# Designing an antibody against a Peptoniphilus ACT domain protein

The target's chain ends in an isoleucine, and in the starting model that residue nestles between the heavy and light chains of an antibody Fv. The target is an ACT domain-containing protein from Peptoniphilus, and the site takes in its C-terminal tail, the helix just before it and neighbouring strands.

Target sequence: MKAVINIVGKDKVGIVHKSTGLLVKYGINIVDINQTIIDGYFNMIMIVDISKMSGSFDDLIHDYGKLEREIEVKIKVMHEDIFNAMHII

Starting design: VH: QVQLQQSGPGLVKPSQTLSLTCGISGDSPPGTIAVLNWLRQSPSRGLEWLGRTYYYDEWNNDYAVSMKSRITINPDTSRNQFSLQLNSVTPEDTAVYYCARLDISIKKGKLYLGNVWGRGTLVTVSS VL: QSVLTQPPSASGTPGQRVTISCSGSSSNIGKSYVNWYQQVPGKPPKLLIYYDSKRFSGVSDRFSGSKSGTSASLAISGLQSEDEADYYCEAKDISTTDEVFGGGTKLTVL

Modelled complex:
Amino acid sequence: MKAVINIVGKDKVGIVHKSTGLLVKYGINIVDINQTIIDGYFNMIMIVDISKMSGSFDDLIHDYGKLEREIEVKIKVMHEDIFNAMHII
Amino acid sequence: QVQLQQSGPGLVKPSQTLSLTCGISGDSPPGTIAVLNWLRQSPSRGLEWLGRTYYYDEWNNDYAVSMKSRITINPDTSRNQFSLQLNSVTPEDTAVYYCARLDISIKKGKLYLGNVWGRGTLVTVSS
Amino acid sequence: QSVLTQPPSASGTPGQRVTISCSGSSSNIGKSYVNWYQQVPGKPPKLLIYYDSKRFSGVSDRFSGSKSGTSASLAISGLQSEDEADYYCEAKDISTTDEVFGGGTKLTVL
């Protein structure tokens, strides 16, 4: 089972470190990562394997919600199947 | 099943705000995620995605990079509709505007999709 | 200029097979699924193919999609007069998170 974590916002020091630190807390492995910076805006998409995570997916969402407020970026966390489907128009 | 009804003025003056509404009728099964998109189409620019709104844990918006500074898409669940506002329009914003809805459901690991587009609304930006 | 590149036109005779190409980059077609849409004049676009090659409900098996690297292709076999339409490819660009379209291909059935 995979999830997608998308982080968008003004680029600042520590975004990658803090966001991946939450994955370590839950024992989550990164499957793929793409990062770009456009006009000073940070955009990162991580695909992660949650099949063996400690804790619940809701706990992960909650913790990313806290991080979102702490570093003033937008963070979206969702199941990969939903993420892939929503880009059909 | 689900149907979309577009409404809004067909003529807007330069520098004003273009406002369109997309009404939603019919039912989706429970547990369906609805993704609500706005697009436009013109002879010179072709088909362009403008943005979307959807509820997944909370209301979310995604906007095209070129539109971010001028666009707002809002759901109105009480009226079962969603809207597009595009500020500071110019003649280059003349196009047929479409709303579109994607319904996503996953049951027993299988993906089910519903998809419907509105008929389109021609909006002309001219003095 | 559209982000994805399609030939502006294509043609064939009834019964033939035609293909429509869609060329992108590593940030869109190379990393994201390709969807295809049909637009009959005077009507909105209609979803044909999603996830590179899966047919949407009710779409004839004469339509098929494929992808290789940063390019995608829509194939229509057994061409019929009602296939005369515009065809668009679409994908997410992961660098901007935008949904991007090709410029469209006008298919004429001769």

Every structure here is computed, and every change in binding is predicted rather than measured. Residues are numbered sequentially along each chain, not by an antibody convention. Each round tests a substitution on the incumbent, the best design so far.

## Round 1: heavy-chain L102->F

Is complex formation favoured or disfavoured by heavy-chain L102->F? Prediction: disfavoured.

In CDR-H3, leucine lies against target M86 and I88. Phenylalanine keeps I88 but trades M86 for A85. Heavy-chain Y56 also loses its hydrogen bond to the target's H79 backbone, and heavy-chain I106 leaves target D81. The ring may be too bulky here, nudging its neighbours. The starting design remains the incumbent.

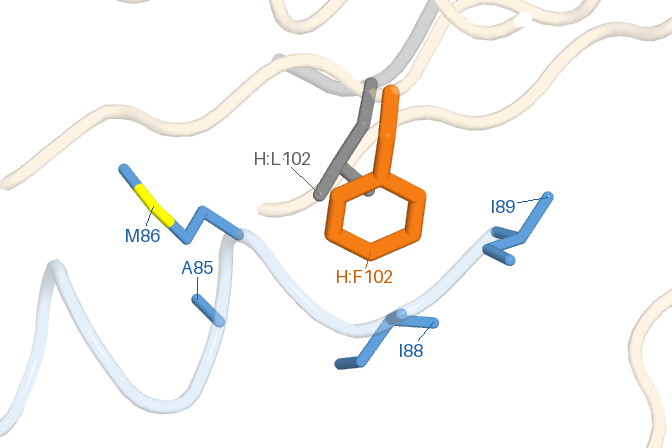
Heavy-chain L102->F, with the old side chain in gray, the new one in orange and target A85, M86, I88 and I89 in blue. Here and below, any dashes link polar atoms that lie close in one sampled model; the description keeps to bonds found in a majority of the models.

## Round 2: heavy-chain N60->Q

Does heavy-chain N60->Q damage binding to the target? Prediction: it doesn't; binding is stable.

This CDR-H2 amide rests against target K76 with or without the extra methylene. Heavy-chain N61 gains a backbone hydrogen bond to K76, and light-chain S95 reaches target T36, but these bring no clear benefit. N60 stays.

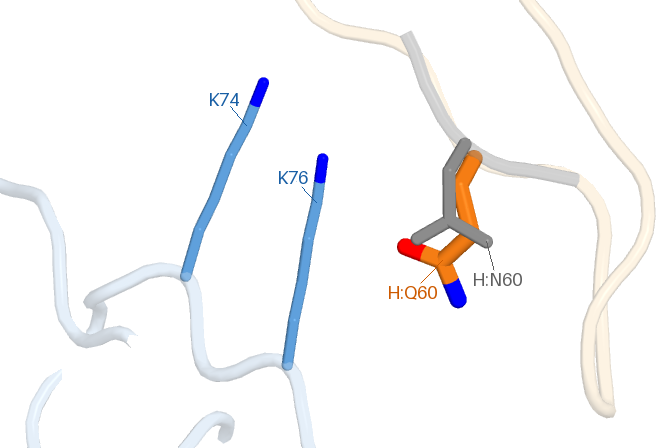
Heavy-chain N60->Q beside target K74 and K76.

## Round 3: heavy-chain Y54->R

Does the heavy-chain Y54->R variant gain or lose affinity? Prediction: it loses affinity.

The CDR-H2 tyrosine hydrogen-bonds to target K76 and lies against M78 and M86. Arginine keeps only M86. Heavy-chain R52 gains a bond to the M86 backbone, but heavy-chain Y56 loses hold of target H79 and I82, and the salt bridge from heavy-chain D62 to K76 breaks. Losing the ring and hydroxyl probably hurts, and a positive charge near lysine may add to the cost. Y54 stays.

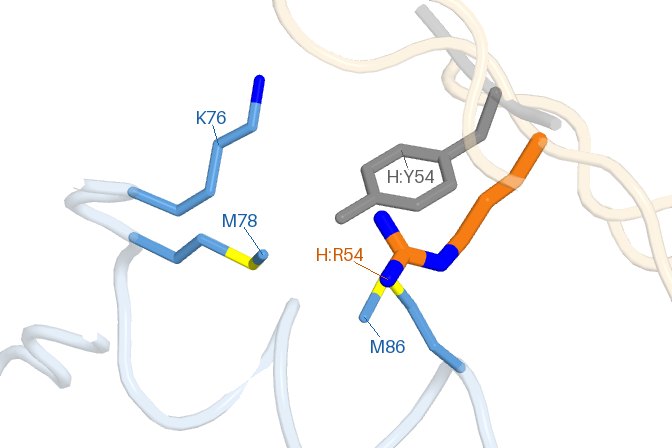
Heavy-chain Y54->R with target K76, M78 and M86.

## Round 4: light-chain Y50->L

Should light-chain Y50->L be considered a gain-of-binding variant? Prediction: no, the effect is neutral.

Either side chain at this framework position meets target I88, which suggests that a nonpolar surface suffices. Elsewhere, heavy-chain Y56 and light-chain Y51 lose hydrogen bonds to the target's backbone while heavy-chain R52 gains one, with little net effect. The incumbent is unchanged.

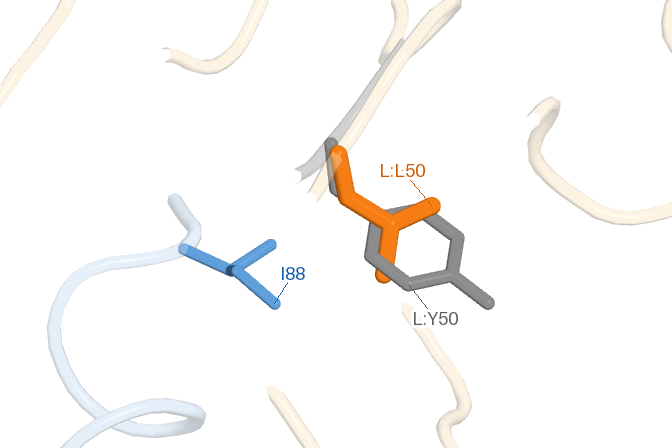
Light-chain Y50->L next to target I88.

## Round 5: heavy-chain I104->P

Should we expect heavy-chain I104->P to boost binding? Prediction: no, expect a steep decline.

In CDR-H3, isoleucine covers A85 and M86 on the target's last helix. With proline, the complex cannot be modelled with confidence, so there are no new contacts to interpret. Proline restricts the backbone and lacks an amide hydrogen, so it may distort the loop as well as shrink the hydrophobic surface. I104 stays.

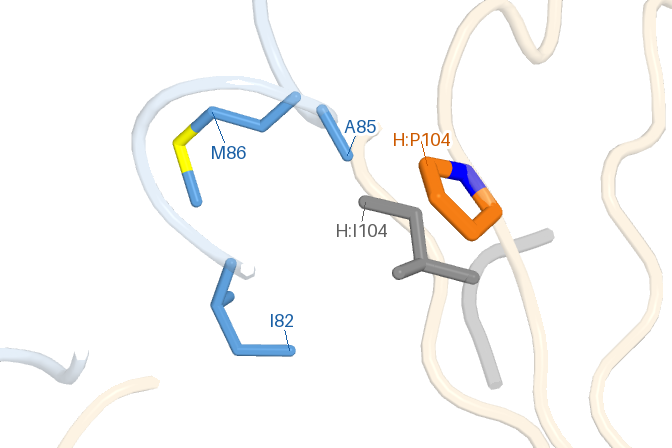
Heavy-chain I104->P laid onto the earlier design's pose, with target I82, A85 and M86.

## Round 6: heavy-chain Y54->L

Is the heavy-chain Y54->L variant a weaker or stronger partner? Prediction: weaker, it appears.

Leucine gives up the tyrosine's bond to target K76 and its contact with M78, and only grazes M86. Heavy-chain R52 picks up contacts with M86 without making good the loss. Since both a charged and a neutral replacement fall short, the likely common cause is the missing tyrosine, whose ring and hydroxyl serve methionine and lysine at once. Y54 is retained.

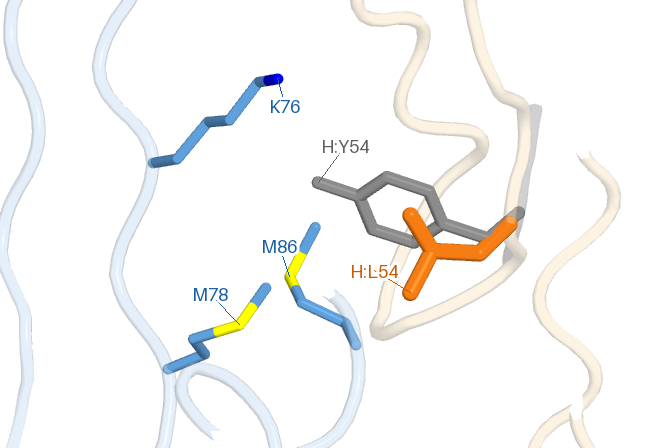
Heavy-chain Y54->L with target K76, M78 and M86.

## Round 7: heavy-chain E58->R

Does heavy-chain E58->R favour or disfavour formation of the complex? Prediction: it favours it.

The CDR-H2 glutamate forms a salt bridge with target K74 but sits close to the like charge of target E68. Arginine gives up that bridge, pairs with E68 and hydrogen-bonds to the target's I75 backbone. Light-chain S95 also gains contact with target T36. Turning a repulsion into an attraction plausibly explains the gain. The R58 variant becomes the incumbent.

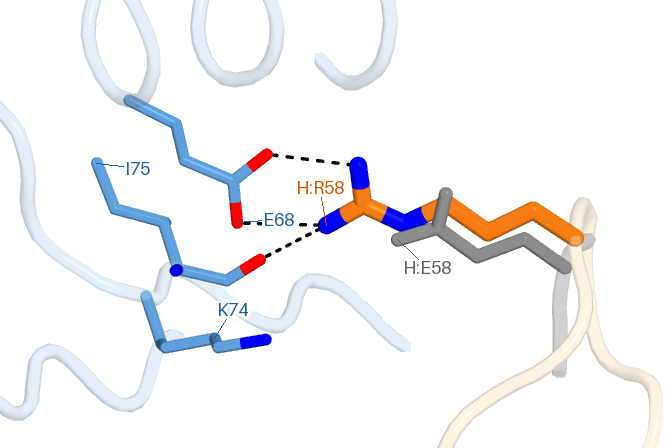
Heavy-chain E58->R among target E68, K74 and I75.

## Round 8: heavy-chain L102->I

Is binding harmed by heavy-chain L102->I? Prediction: it isn't; binding holds steady.

Isoleucine keeps target I88 and lets go of M86, while heavy-chain N61 gains a backbone hydrogen bond to target K74. Contact with M86 from this position thus seems dispensable, which makes bulk the likelier trouble with phenylalanine. L102 stays.

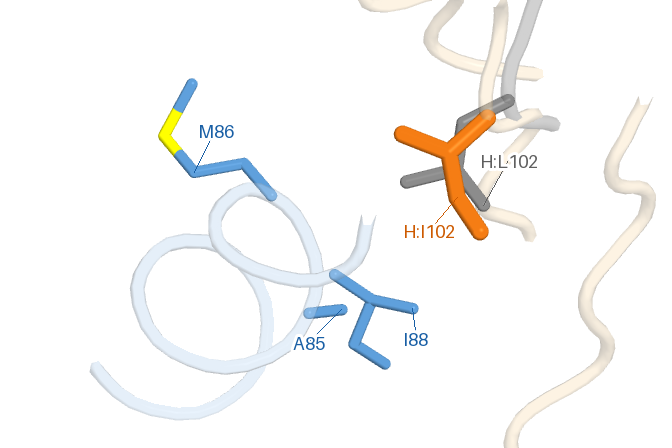
Heavy-chain L102->I with target A85, M86 and I88.

## Round 9: light-chain E99->D

Does affinity rise or fall with light-chain E99->D? Prediction: it rises.

Both acids at this CDR-L3 position hydrogen-bond to target H87 and lie against H87 and I89, so the local contacts do not explain the gain. The differences lie elsewhere: heavy-chain N61 makes a backbone hydrogen bond to target K74, heavy-chain D62 forms a salt bridge with K74, and light-chain T97 bonds to target N43. The Fv may settle a little differently. D99 joins R58 in the incumbent.

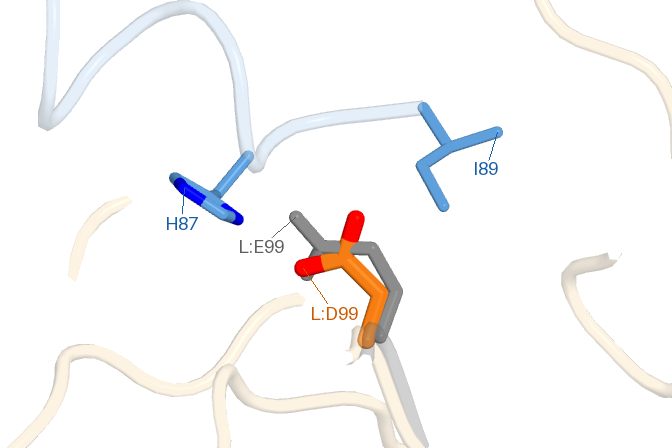
Light-chain E99->D beside target H87 and I89.

## Round 10: light-chain I94->Y

Does light-chain I94->Y count as a gain-of-binding variant? Prediction: no, it loses binding.

In the incumbent, this CDR-L3 isoleucine touches target N34 and I45, and its backbone hydrogen-bonds to target N43. Tyrosine keeps the packing but loses the bond. Light-chain K31 and T97 gain contacts, yet heavy-chain N61 and D62 release target K74, and heavy-chain L111 leaves target A85. The large ring may push the loop out of position on the strands. I94 stays.

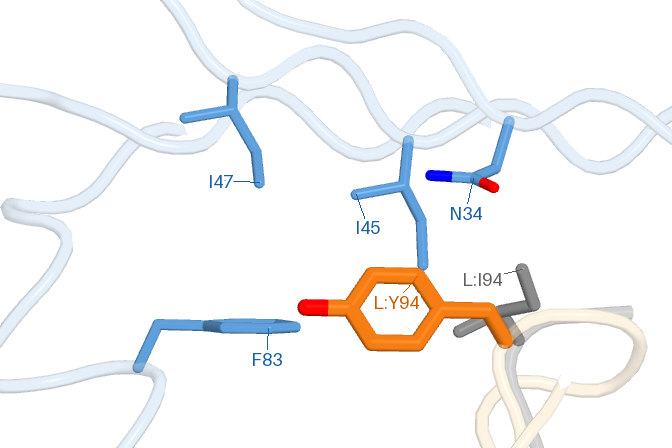
Light-chain I94->Y with target N34, I45, I47 and F83.

## Round 11: light-chain K92->F

Can we expect a boost in binding from light-chain K92->F? Prediction: yes, a boost is likely.

The CDR-L3 lysine lies against target F83 and H87 without a salt bridge. Phenylalanine keeps both and also reaches target I45, so an uncharged ring probably suits this largely nonpolar patch better. Heavy-chain W117 gains a bond to the target's I89 backbone, and light-chain E90 touches I89. The gain comes despite losing the bridge from heavy-chain D62 to target K74 and the bond from light-chain T97 to target N43. F92 is carried forward with R58 and D99.

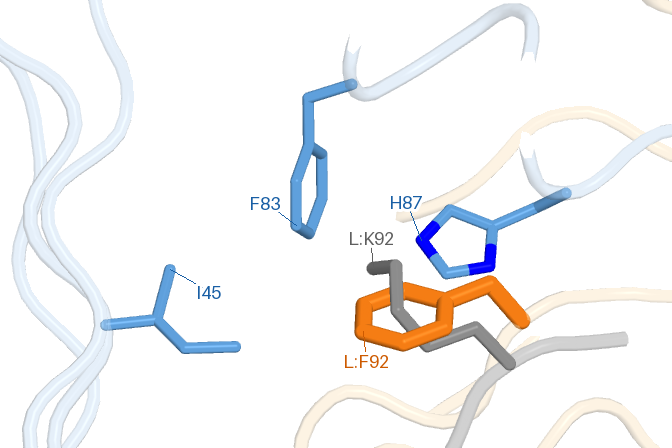
Light-chain K92->F against target I45, F83 and H87.

## Round 12: light-chain I94->V

Does light-chain I94->V make a weaker or stronger partner? Prediction: apparently neither.

Valine preserves the contacts with target N34 and I45 and the backbone bond to N43, while light-chain K31 also meets N34. Set beside tyrosine, this suggests that a compact, branched side chain is what fits. The incumbent keeps I94.

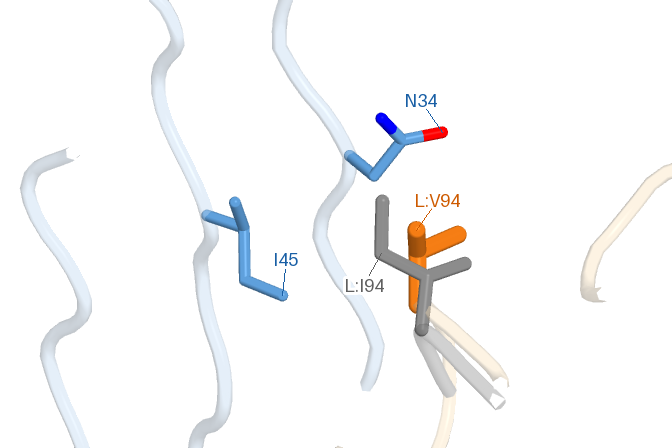
Light-chain I94->V beside target N34 and I45.

## Round 13: heavy-chain L102->T

Is complex formation helped or hindered by heavy-chain L102->T? Prediction: neither; formation is about the same.

Threonine exchanges leucine's packing against target M86 and I88 for a hydrogen bond to the I88 backbone. Heavy-chain N115 gains a bond to the target's I89 backbone, while light-chain E90 loses touch with I89. Polar contacts may offset the lost hydrophobic ones. L102 stays.

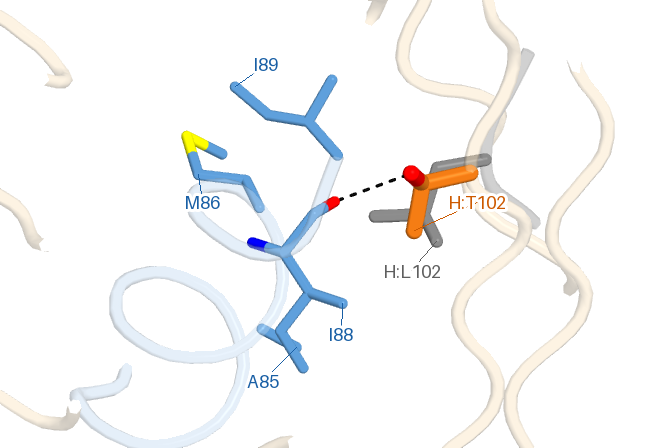
Heavy-chain L102->T with target A85, M86, I88 and I89.

## Round 14: light-chain S95->A

Does binding suffer with light-chain S95->A? Prediction: it doesn't; binding is stable.

This CDR-L3 serine bonds to target N43 through its backbone. Alanine does likewise and adds a backbone bond to target T36. The hydroxyl therefore seems unnecessary, though removing it earns nothing clear. S95 remains.

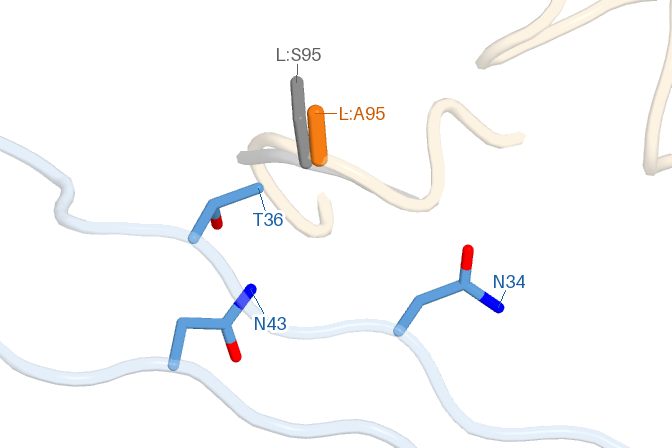
Light-chain S95->A near target N34, T36 and N43.

## Round 15: heavy-chain V35->L

Does the heavy-chain V35->L variant gain or lose affinity? Prediction: neither; affinity is essentially unchanged.

In CDR-H1, valine only brushes target M86. The longer leucine makes fuller contact, and heavy-chain R52 meets M86 too, but light-chain N35 loses its bond to the target's H87 backbone. These changes may cancel. V35 stays.

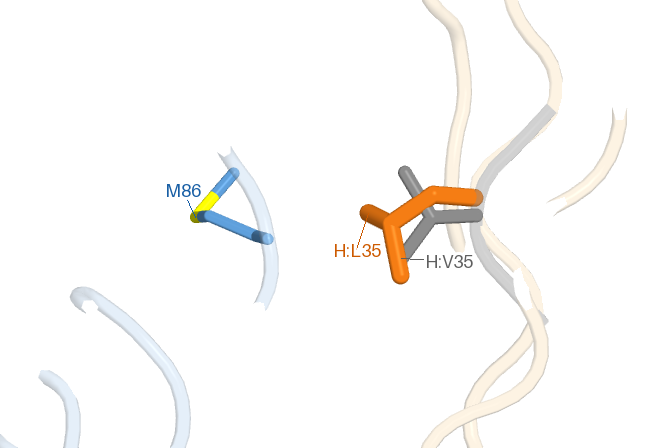
Heavy-chain V35->L next to target M86.

## Round 16: light-chain D99->M

Should we call light-chain D99->M a gain-of-binding variant? Prediction: no, binding is neutral.

Methionine still lies against target H87 and I89 but loses the hydrogen bond to H87. Elsewhere, heavy-chain R52 bonds to the target's M86 backbone, heavy-chain N60 meets target K76 and light-chain K31 bonds to target N34, while heavy-chain L102 leaves M86. An acid is apparently not essential here. D99 stays.

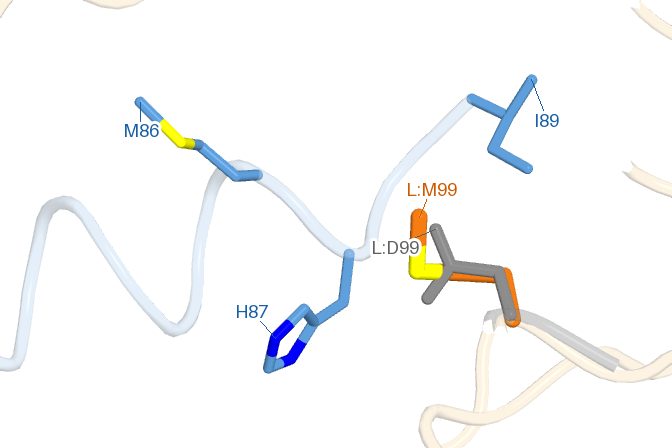
Light-chain D99->M with target M86, H87 and I89.

## The final design

The best design is the incumbent from round 11, carrying heavy-chain E58->R + light-chain E99->D + light-chain K92->F. It is predicted to bind far better than the starting design, and its interface is modelled with confidence.

Final design: VH: QVQLQQSGPGLVKPSQTLSLTCGISGDSPPGTIAVLNWLRQSPSRGLEWLGRTYYYDRWNNDYAVSMKSRITINPDTSRNQFSLQLNSVTPEDTAVYYCARLDISIKKGKLYLGNVWGRGTLVTVSS VL: QSVLTQPPSASGTPGQRVTISCSGSSSNIGKSYVNWYQQVPGKPPKLLIYYDSKRFSGVSDRFSGSKSGTSASLAISGLQSEDEADYYCEAFDISTTDDVFGGGTKLTVL

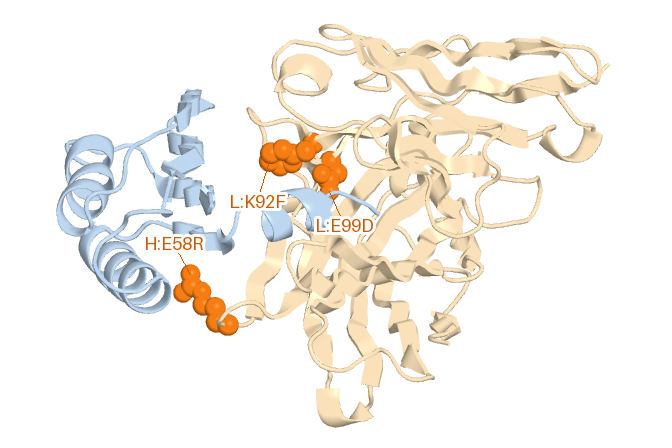
The whole final complex, with the target in pale blue, the binder in pale orange and the side chains that differ from the start as orange spheres.

## What does this target want from a binder?

The predictions favour enclosing the target's I88 and I89 in a largely nonpolar cradle. Framework residues supply much of it, including heavy-chain L39, W49 and W117 and light-chain Y37, L47, Y50 and F101. Of these, only Y50 is varied, and leucine serves about as well.

Around the target's last helix, they favour isoleucine at heavy-chain 104 over A85 and M86, tyrosine at heavy-chain 54 spanning K76, M78 and M86, and phenylalanine at light-chain 92 against I45, F83 and H87. Near target E68, they prefer arginine to glutamate at heavy-chain 58. At light-chain 99, aspartate outperforms glutamate for unclear reasons, and methionine roughly matches aspartate.

Modest side chains suit heavy-chain 102 (leucine, isoleucine or threonine) and light-chain 94 (isoleucine or valine), while light-chain 95 appears to work through its backbone. The predictions argue against aromatic rings at heavy-chain 102 and light-chain 94, against arginine or leucine at heavy-chain 54, and most strongly against proline at heavy-chain 104.